Scientist: What is the target, and where on it does the nanobody sit? The target's sequence is: MDDIPARIRRIVVRQLGVPEDALSNDMSFVDDLGADSLDAMEMVLAFEGEFGCPISDEAIRKMITVRDAASYIAANQ
The starting binder's sequence is: QVQLQESGGGLVQPGGSLRLSCAASGRISSVNLVSWFRQAPGKEREFVATATIRSGRTFYADSVQGRFTVSRDNAKNTVYLQMNSLKPEDTAVYYCAIFQKVGRRRWYDYWGQGTQVTVSS

Predicted complex (target, then binder):
Amino acid sequence: MDDIPARIRRIVVRQLGVPEDALSNDMSFVDDLGADSLDAMEMVLAFEGEFGCPISDEAIRKMITVRDAASYIAANQ
Amino acid sequence: QVQLQESGGGLVQPGGSLRLSCAASGRISSVNLVSWFRQAPGKEREFVATATIRSGRTFYADSVQGRFTVSRDNAKNTVYLQMNSLKPEDTAVYYCAIFQKVGRRRWYDYWGQGTQVTVSS
Repeated sequence: MDDIPARIRRIVVRQLGVPEDALSNDMSFVDDLGADSLDAMEMVLAFEGEFGCPISDEAIRKMITVRDAASYIAANQ
Repeated sequence: QVQLQESGGGLVQPGGSLRLSCAASGRISSVNLVSWFRQAPGKEREFVATATIRSGRTFYADSVQGRFTVSRDNAKNTVYLQMNSLKPEDTAVYYCAIFQKVGRRRWYDYWGQGTQVTVSS
């Protein structure tokens, strides 16, 4: 409840290995943080598990940043 | 492997400007992110700015957006933080940090020792 962006950041740190201090909510997972297609698939599965909400293929394609993921999750709780 | 040293701090009046430098002992063109953080007495360290090396993007904390600019000079292996329109709230020790992706899910981070910025009449 309290901080959806913080929970998403924790998942991104775990899945990509990026130091938390390095992660800005507006960085692109792919372009700025070097995520590949396997990373993206694993992150989406982790988001679904953490928040209990399915993420459609269309939503995945629009989910570029932590801010995008937070907005999606907040709208679909 | 990489050592960082900040410089350029000092005492400045409100509304003034300073340029901080962060000199690196290793090549910064091989790193992914270069960031500035600051810590005021009694507060947690907070993010200030980041430059992404490969994609060339910059990110700023809301509190400094429009006033601070991060840049770099690869020939001098140095990162800069241009701070304009300084406010007393900007008073802090400023740290530079470098983040390098070295493998899948593996990153190294390197931090400087900090430079004091004081904004006061």

Colleague: The target is the acyl carrier protein from Nitrospirillum, a member of a family that carries growing acyl chains during fatty acid synthesis. The site combines a greasy patch, including Leu16, Val18, Pro19, Ala22, Met27 and Leu33, with many acids: Asp21, Asp26, Asp31, Asp32, Asp36, Asp39 and Glu42. Residue numbers simply count along each chain shown.

Scientist: How does the starting nanobody meet that surface?

Colleague: In the model, its first loop places Leu33 against the target's Ala22 and Met27. Its second loop faces Asp32 through Thr52, Ser55 and Arg57, while Phe59 lies by Ser24, Asp26 and Met27. In the third loop, Phe99 and Trp107 cover greasy ground, Lys101 reaches Gly34, and Arg104 and Arg105 pair with acids. All of this, the binding outcomes included, is computed from modelled structures and not measured.

Scientist: The first mutant has arginine in place of Ser55 and serine in place of Phe99. How does it fare?

Colleague: It is much less likely to bind, by the model, so the start remains the running best. Ser55 had a hydrogen bond to the target's Asp32, whereas Arg55 holds no steady contact. Phe99 lay against Pro19, Asp21 and Ala22, and Ser99 keeps only Pro19. Neighbouring Arg54 gains a salt bridge with Asp31, which evidently doesn't compensate. The small, polar serine probably leaves the greasy patch poorly covered, though the two mutations aren't separated.

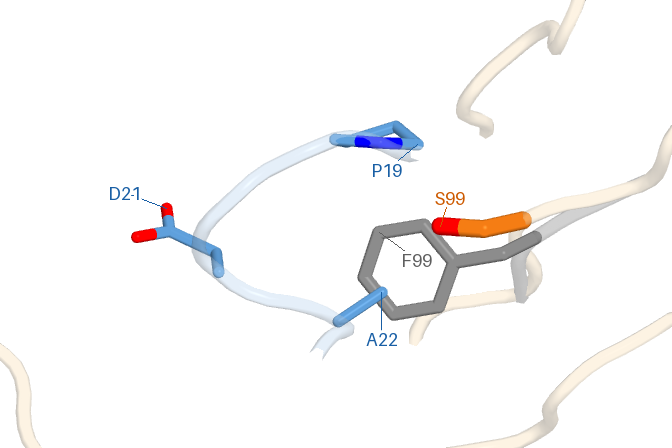
Serine in place of Phe99, with the old side chain in gray, the new one in orange and the target's Pro19, Asp21 and Ala22 in blue. The close-ups each come from a single predicted structure, whose polar contacts are dashed; the description keeps to bonds found in a majority of the models.

Scientist: Next, glycine in place of Ser55 together with glutamine in place of Arg57. What happens?

Colleague: Predicted affinity hardly moves, and the running best stays as it was. Gly55 has no side chain to offer, but its backbone hydrogen-bonds to the target's Asp31 and Asp32. Arg57 had a salt bridge with Asp32; Gln57 replaces it with a hydrogen bond. Keeping polar links to Asp32 may be why so little changes.

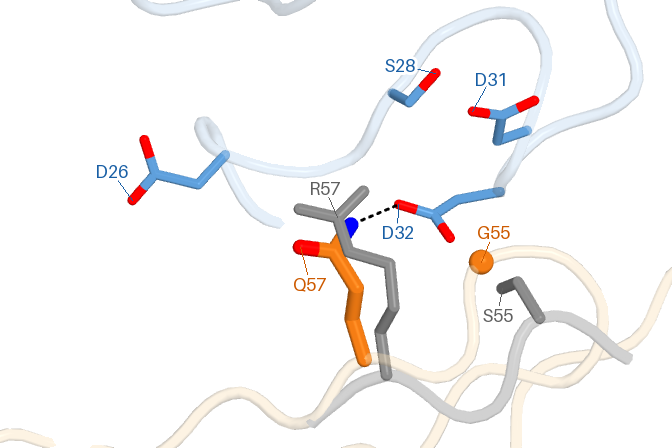
Glycine in place of Ser55 and glutamine in place of Arg57, near the target's Asp26, Ser28, Asp31 and Asp32.

Scientist: And tyrosine in place of Arg57 with leucine in place of Phe99?

Colleague: This pair is expected to hurt badly, so it isn't carried forward. Tyr57 loses Asp32 altogether and only grazes the target's Asp26. Leu99 still meets Pro19 and Ala22 but no longer Asp21. A likely reason is the lost positive charge facing Asp32, perhaps along with the lost aromatic ring at 99; the model can't apportion the damage.

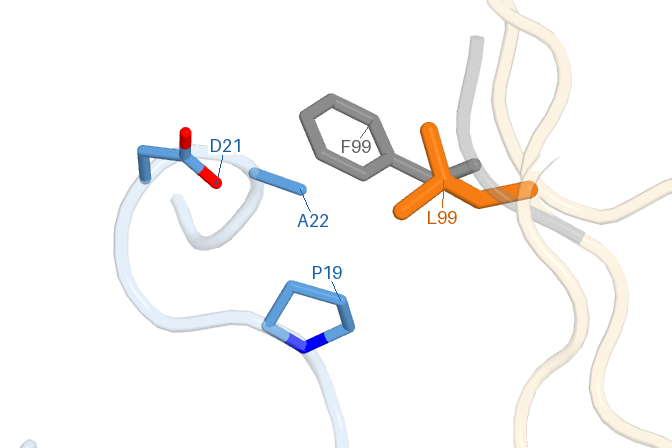
Leucine in place of Phe99, near the target's Pro19, Asp21 and Ala22.

Scientist: What about threonine in place of Ser55 and lysine in place of Arg105?

Colleague: Predicted affinity rises, and this mutant becomes the running best. Thr55 keeps the hydrogen bond to the target's Asp32 and also rests against Asp31. Lys105 keeps its salt bridge with Glu42 and its contacts with Gln15 and Leu16, but gives up Arg105's hydrogen bond to the backbone of Gln15. The extra methyl group of threonine may help, though the gain belongs to the pair.

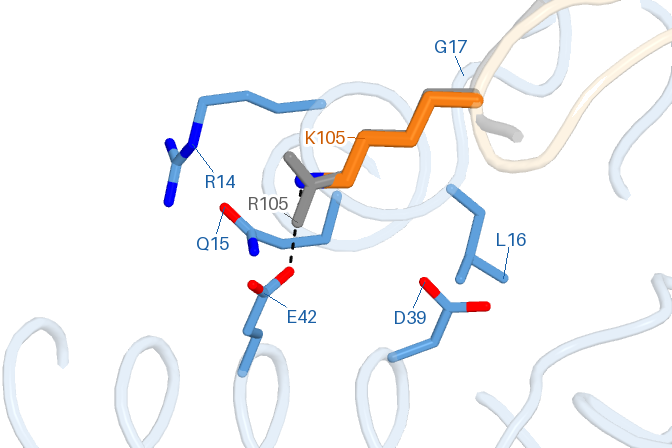
Lysine in place of Arg105, near the target's Arg14, Gln15, Leu16, Gly17, Asp39 and Glu42.

Scientist: From there, tyrosine in place of Thr55 and glutamate in place of Lys105?

Colleague: The model makes this mutant far less likely to bind, and the running best holds. Tyr55 stays against the target's Asp31 but loses the hydrogen bond to Asp32. Glu105 still touches Leu16, yet now sits near Asp39 and Glu42. Repulsion between like charges is a plausible cause, with the change at 55 possibly adding to it.

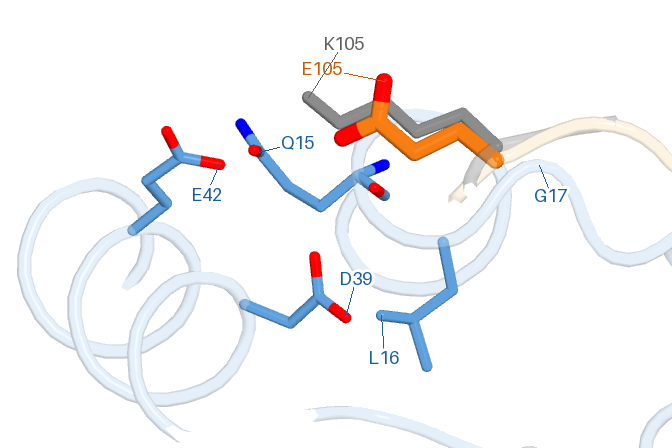
Glutamate in place of Lys105, near the target's Gln15, Leu16, Gly17, Asp39 and Glu42.

Scientist: Then consider tyrosine in place of Lys105 and phenylalanine in place of Trp107.

Colleague: Predicted affinity falls, though less drastically, and neither mutation is kept. Tyr105 trades the salt bridge with the target's Glu42 for a hydrogen bond and loses Leu16. Phe107 still covers Gly17, Val18, Pro19 and Leu33, and adds Leu16, but can't make tryptophan's hydrogen bond to Leu16's backbone. Losing a positive charge and that hydrogen bond probably costs more than the new contacts return.

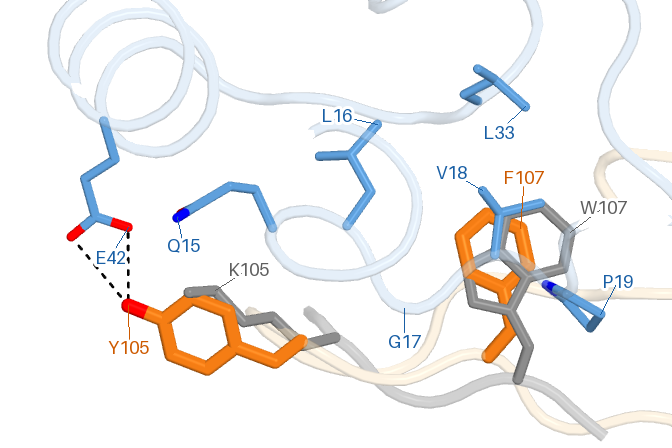
Tyrosine in place of Lys105 and phenylalanine in place of Trp107, near the target's Gln15, Leu16, Gly17, Val18, Pro19, Leu33 and Glu42.

Scientist: How about alanine in place of Thr52 with glutamate in place of Asp109?

Colleague: That mutant is more likely to bind, by the model, and becomes the running best. The contacts don't explain it well. Ala52 has less hold on the target's Asp32 than Thr52 did. Glu109 gains contact with Pro19, where Asp109 had no steady partner, but its negative charge lies close to Asp21.

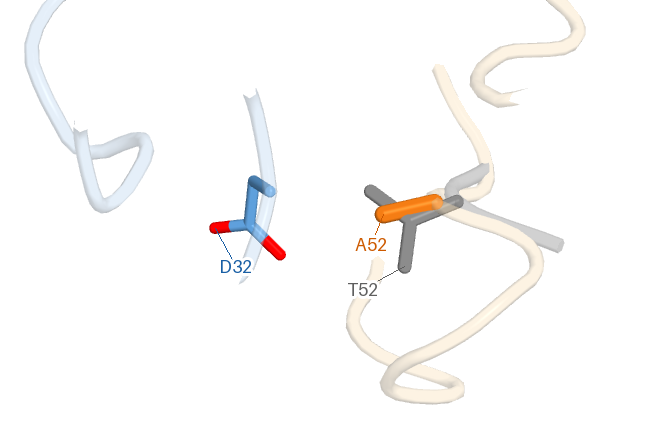
Alanine in place of Thr52, near the target's Asp32.

Scientist: With those in place, what do threonine in place of Lys101 and isoleucine in place of Glu109 do?

Colleague: They are expected to hurt a great deal, so the running best is unchanged. Lys101 lay against the target's Gly34, and Thr101 finds no steady contact. Ile109 keeps Pro19 and removes the negative charge near Asp21. The shorter, uncharged residue at 101 is therefore the likelier culprit, but nothing here tests it alone.

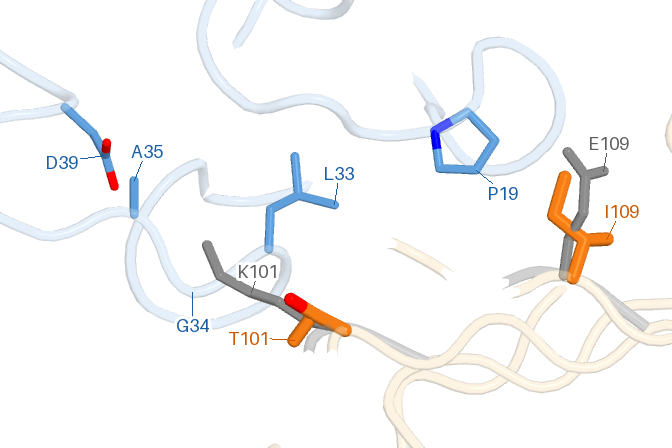
Threonine in place of Lys101 and isoleucine in place of Glu109, near the target's Pro19, Leu33, Gly34, Ala35 and Asp39.

Scientist: Now valine in place of Leu33 and methionine in place of Trp107?

Colleague: Predicted affinity drops sharply, and the running best stands. Val33 still meets the target's Met27 but loses Ala22. Met107 keeps Gly17, Val18 and Pro19 while losing Leu33 and the hydrogen bond to Leu16's backbone. Both new side chains are smaller, so thinner greasy coverage is a reasonable inference for the pair.

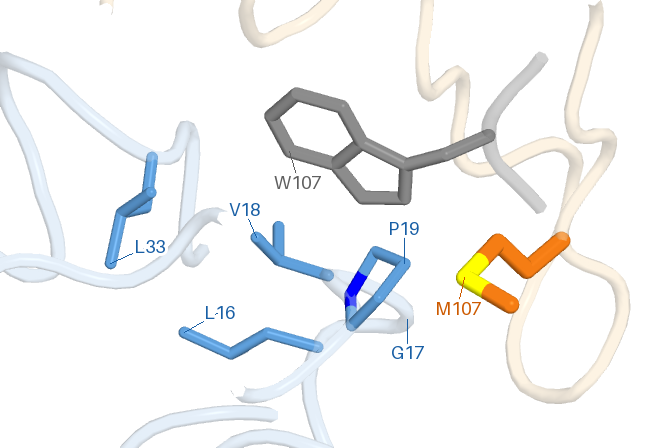
Methionine in place of Trp107, near the target's Leu16, Gly17, Val18, Pro19 and Leu33.

Scientist: What about two positions without steady target contacts: glycine in place of Ile53 and alanine in place of Gly103?

Colleague: The model favors this mutant, which becomes the running best. Neither new residue touches the target. Elsewhere, the binder's Val31 gains Leu33 and Gly34, and Thr55 gains Asp32, while Arg104 loses a salt bridge with Asp36 and Glu109 loses Pro19. Those mixed shifts don't clearly account for the improvement.

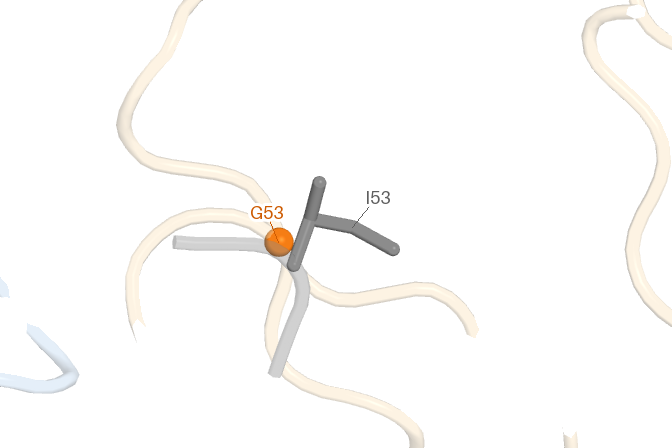
Glycine in place of Ile53, with no target residue close enough to be drawn.

Scientist: And glutamate in place of Gln100, with arginine in place of Lys105?

Colleague: There is essentially no change in predicted affinity, so the running best stays. Residue 100 lacks a steady target contact before and after. Arg105 keeps the salt bridge with the target's Glu42 and regains the hydrogen bond to Gln15's backbone. Either positive side chain seems to suit this acidic spot.

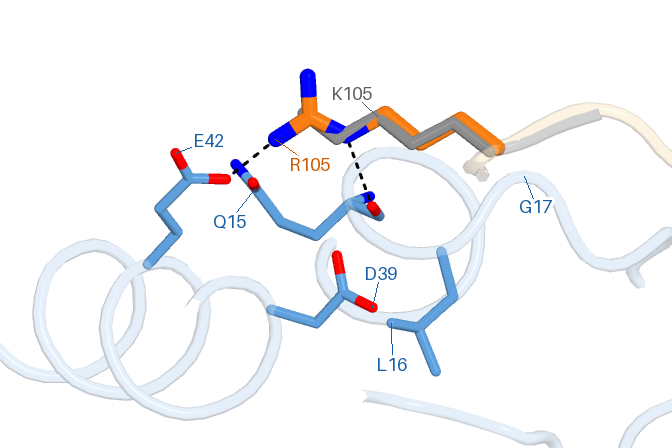
Arginine in place of Lys105, near the target's Gln15, Leu16, Gly17, Asp39 and Glu42.

Scientist: Next come methionine in place of Leu33 and glycine in place of Arg57.

Colleague: Together they make binding less likely, by the model, and neither is adopted. Met33 keeps both of leucine's partners, the target's Ala22 and Met27. Gly57, though, loses the salt bridge with Asp32 and the hydrogen bond to Asp26's backbone. The missing side chain at 57 looks the likelier cause, without being proved so.

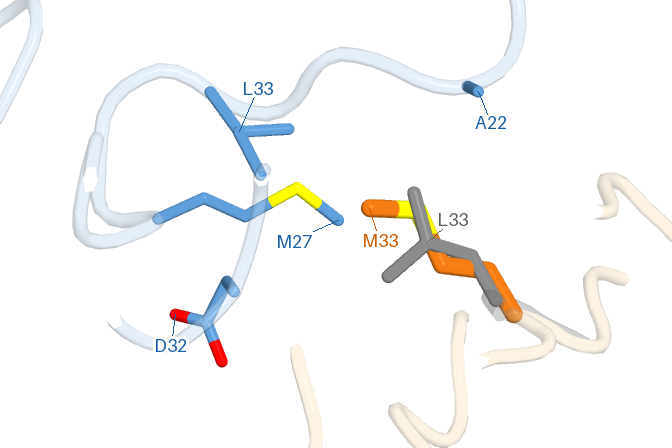
Methionine in place of Leu33, near the target's Ala22, Met27, Asp32 and Leu33.

Scientist: Suppose aspartate stands in place of Arg57 and leucine in place of Trp107?

Colleague: A steep fall in predicted affinity follows, and the running best remains. Asp57 puts a negative charge beside the target's Asp32, where Arg57 had a salt bridge. Leu107 keeps Val18 and Pro19 but loses Gly17, Leu33 and the hydrogen bond to Leu16's backbone. Charge repulsion and the smaller, non-aromatic side chain could each contribute.

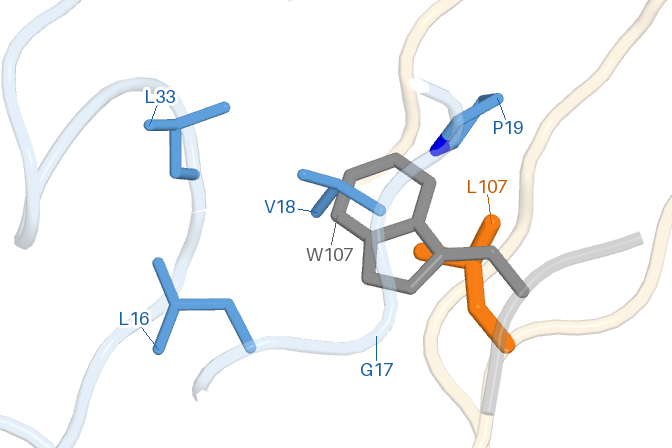
Leucine in place of Trp107, near the target's Leu16, Gly17, Val18, Pro19 and Leu33.

Scientist: How does tyrosine in place of Phe99 do alongside arginine in place of Lys105?

Colleague: It is expected to hurt, so the running best is kept. Tyr99 still touches the target's Pro19 and Ala22 and forms a hydrogen bond to Asp21. Arg105 again holds Glu42 and Gln15's backbone. As arginine at 105 was nearly neutral beside Glu100, suspicion falls on the more polar ring at 99, but that is only an inference.

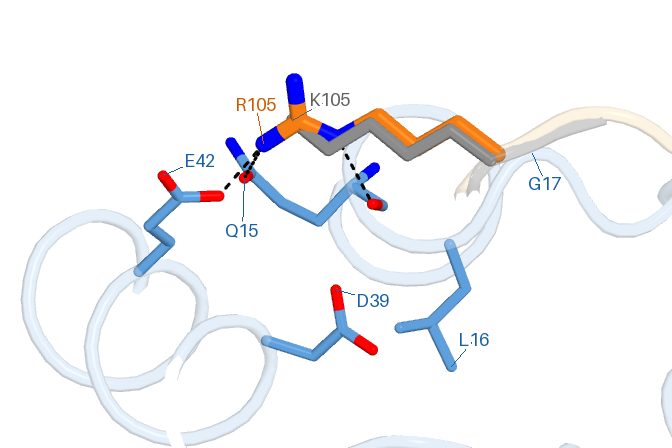
Arginine in place of Lys105, near the target's Gln15, Leu16, Gly17, Asp39 and Glu42.

Scientist: Then lysine in place of Arg54 and leucine in place of Arg57?

Colleague: Predicted affinity falls heavily, leaving the running best alone. Lys54 rests against the target's Asp31 but lacks arginine's hydrogen bond to its backbone. Leu57 loses both Asp26 and Asp32. An uncharged, greasy side chain is a poor match for those acids, which probably matters more than swapping one positive residue for another at 54.

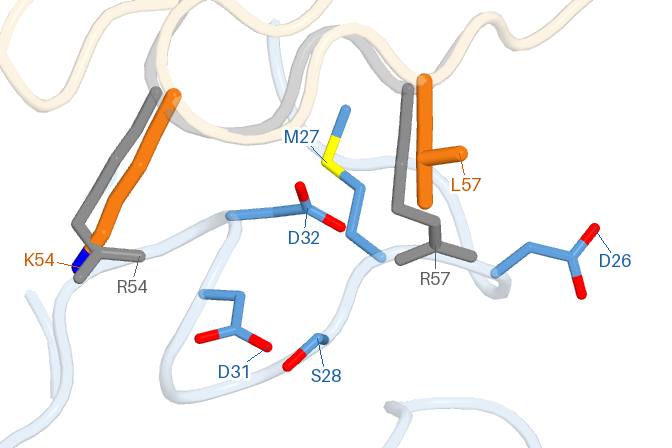
Lysine in place of Arg54 and leucine in place of Arg57, near the target's Asp26, Met27, Ser28, Asp31 and Asp32.

Scientist: And arginine in place of Ala52 with tyrosine in place of Phe59?

Colleague: This mutant is far less likely to bind, by the model, and is not carried forward. Yet Arg52 gains a salt bridge with the target's Asp32, and Tyr59 keeps phenylalanine's contacts and adds a hydrogen bond to Asp32. Val31 loses Leu33 and Gly34, and Arg54 loses Asp31's backbone. Those losses seem too modest to explain so large a drop.

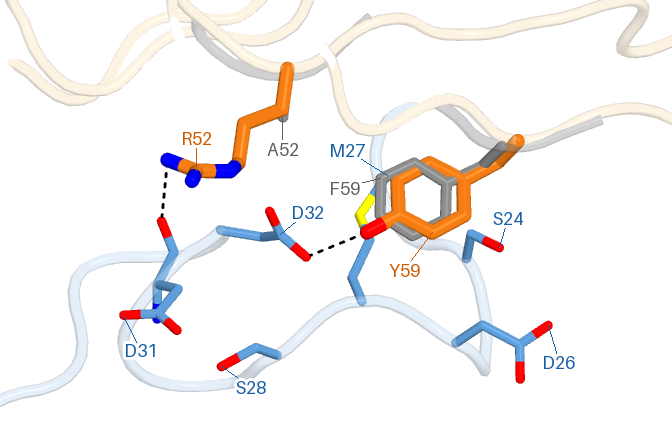
Arginine in place of Ala52 and tyrosine in place of Phe59, near the target's Ser24, Asp26, Met27, Ser28, Asp31 and Asp32.

Scientist: So which design is best overall?

Colleague: It is the mutant with Gly53 and Ala103, which also carries Thr55, Lys105, Ala52 and Glu109. By the model it is much more likely to bind than the start, and its interface is predicted with confidence. Whether it truly binds is unknown. Its sequence is: QVQLQESGGGLVQPGGSLRLSCAASGRISSVNLVSWFRQAPGKEREFVATAAGRTGRTFYADSVQGRFTVSRDNAKNTVYLQMNSLKPEDTAVYYCAIFQKVARKRWYEYWGQGTQVTVSS

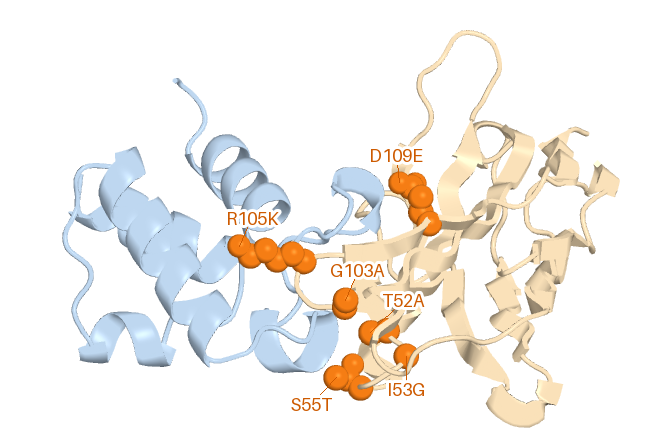
The whole final complex, with the target in pale blue, the binder in pale orange and the side chains that differ from the start as orange spheres.

Scientist: What, then, does this target want from a binder?

Colleague: The predictions favor large aromatic side chains over the greasy patch: phenylalanine at 99 and tryptophan at 107. Every replacement tried at either position came in a mutant that fared worse, always with a second mutation. Leucine at 33 fits beside Ala22 and Met27; methionine keeps those contacts, but its own effect is unresolved.

Around the patch, they favor positive charge facing the acids. Position 105 accepts lysine or arginine against Glu42, while tyrosine and glutamate there accompany losses. Arginine at 57 suits Asp32; glutamine, which keeps a hydrogen bond, was tolerated beside Gly55, but tyrosine, glycine, aspartate and leucine all appeared in weaker mutants. Lysine at 101 also looks worth keeping, on thinner evidence. At 55, a small residue such as threonine, serine or glycine can hold Asp32.

What to avoid is negative charge near Asp32, Asp39 or Glu42, and shrinking the greasy contacts. Nor does adding charge always help: arginine at 52 gained a salt bridge in a mutant predicted to be far weaker. The benefits seen with Ala52, Glu109, Gly53 and Ala103 remain unexplained by contacts, so they are better treated as features of this design than as general rules.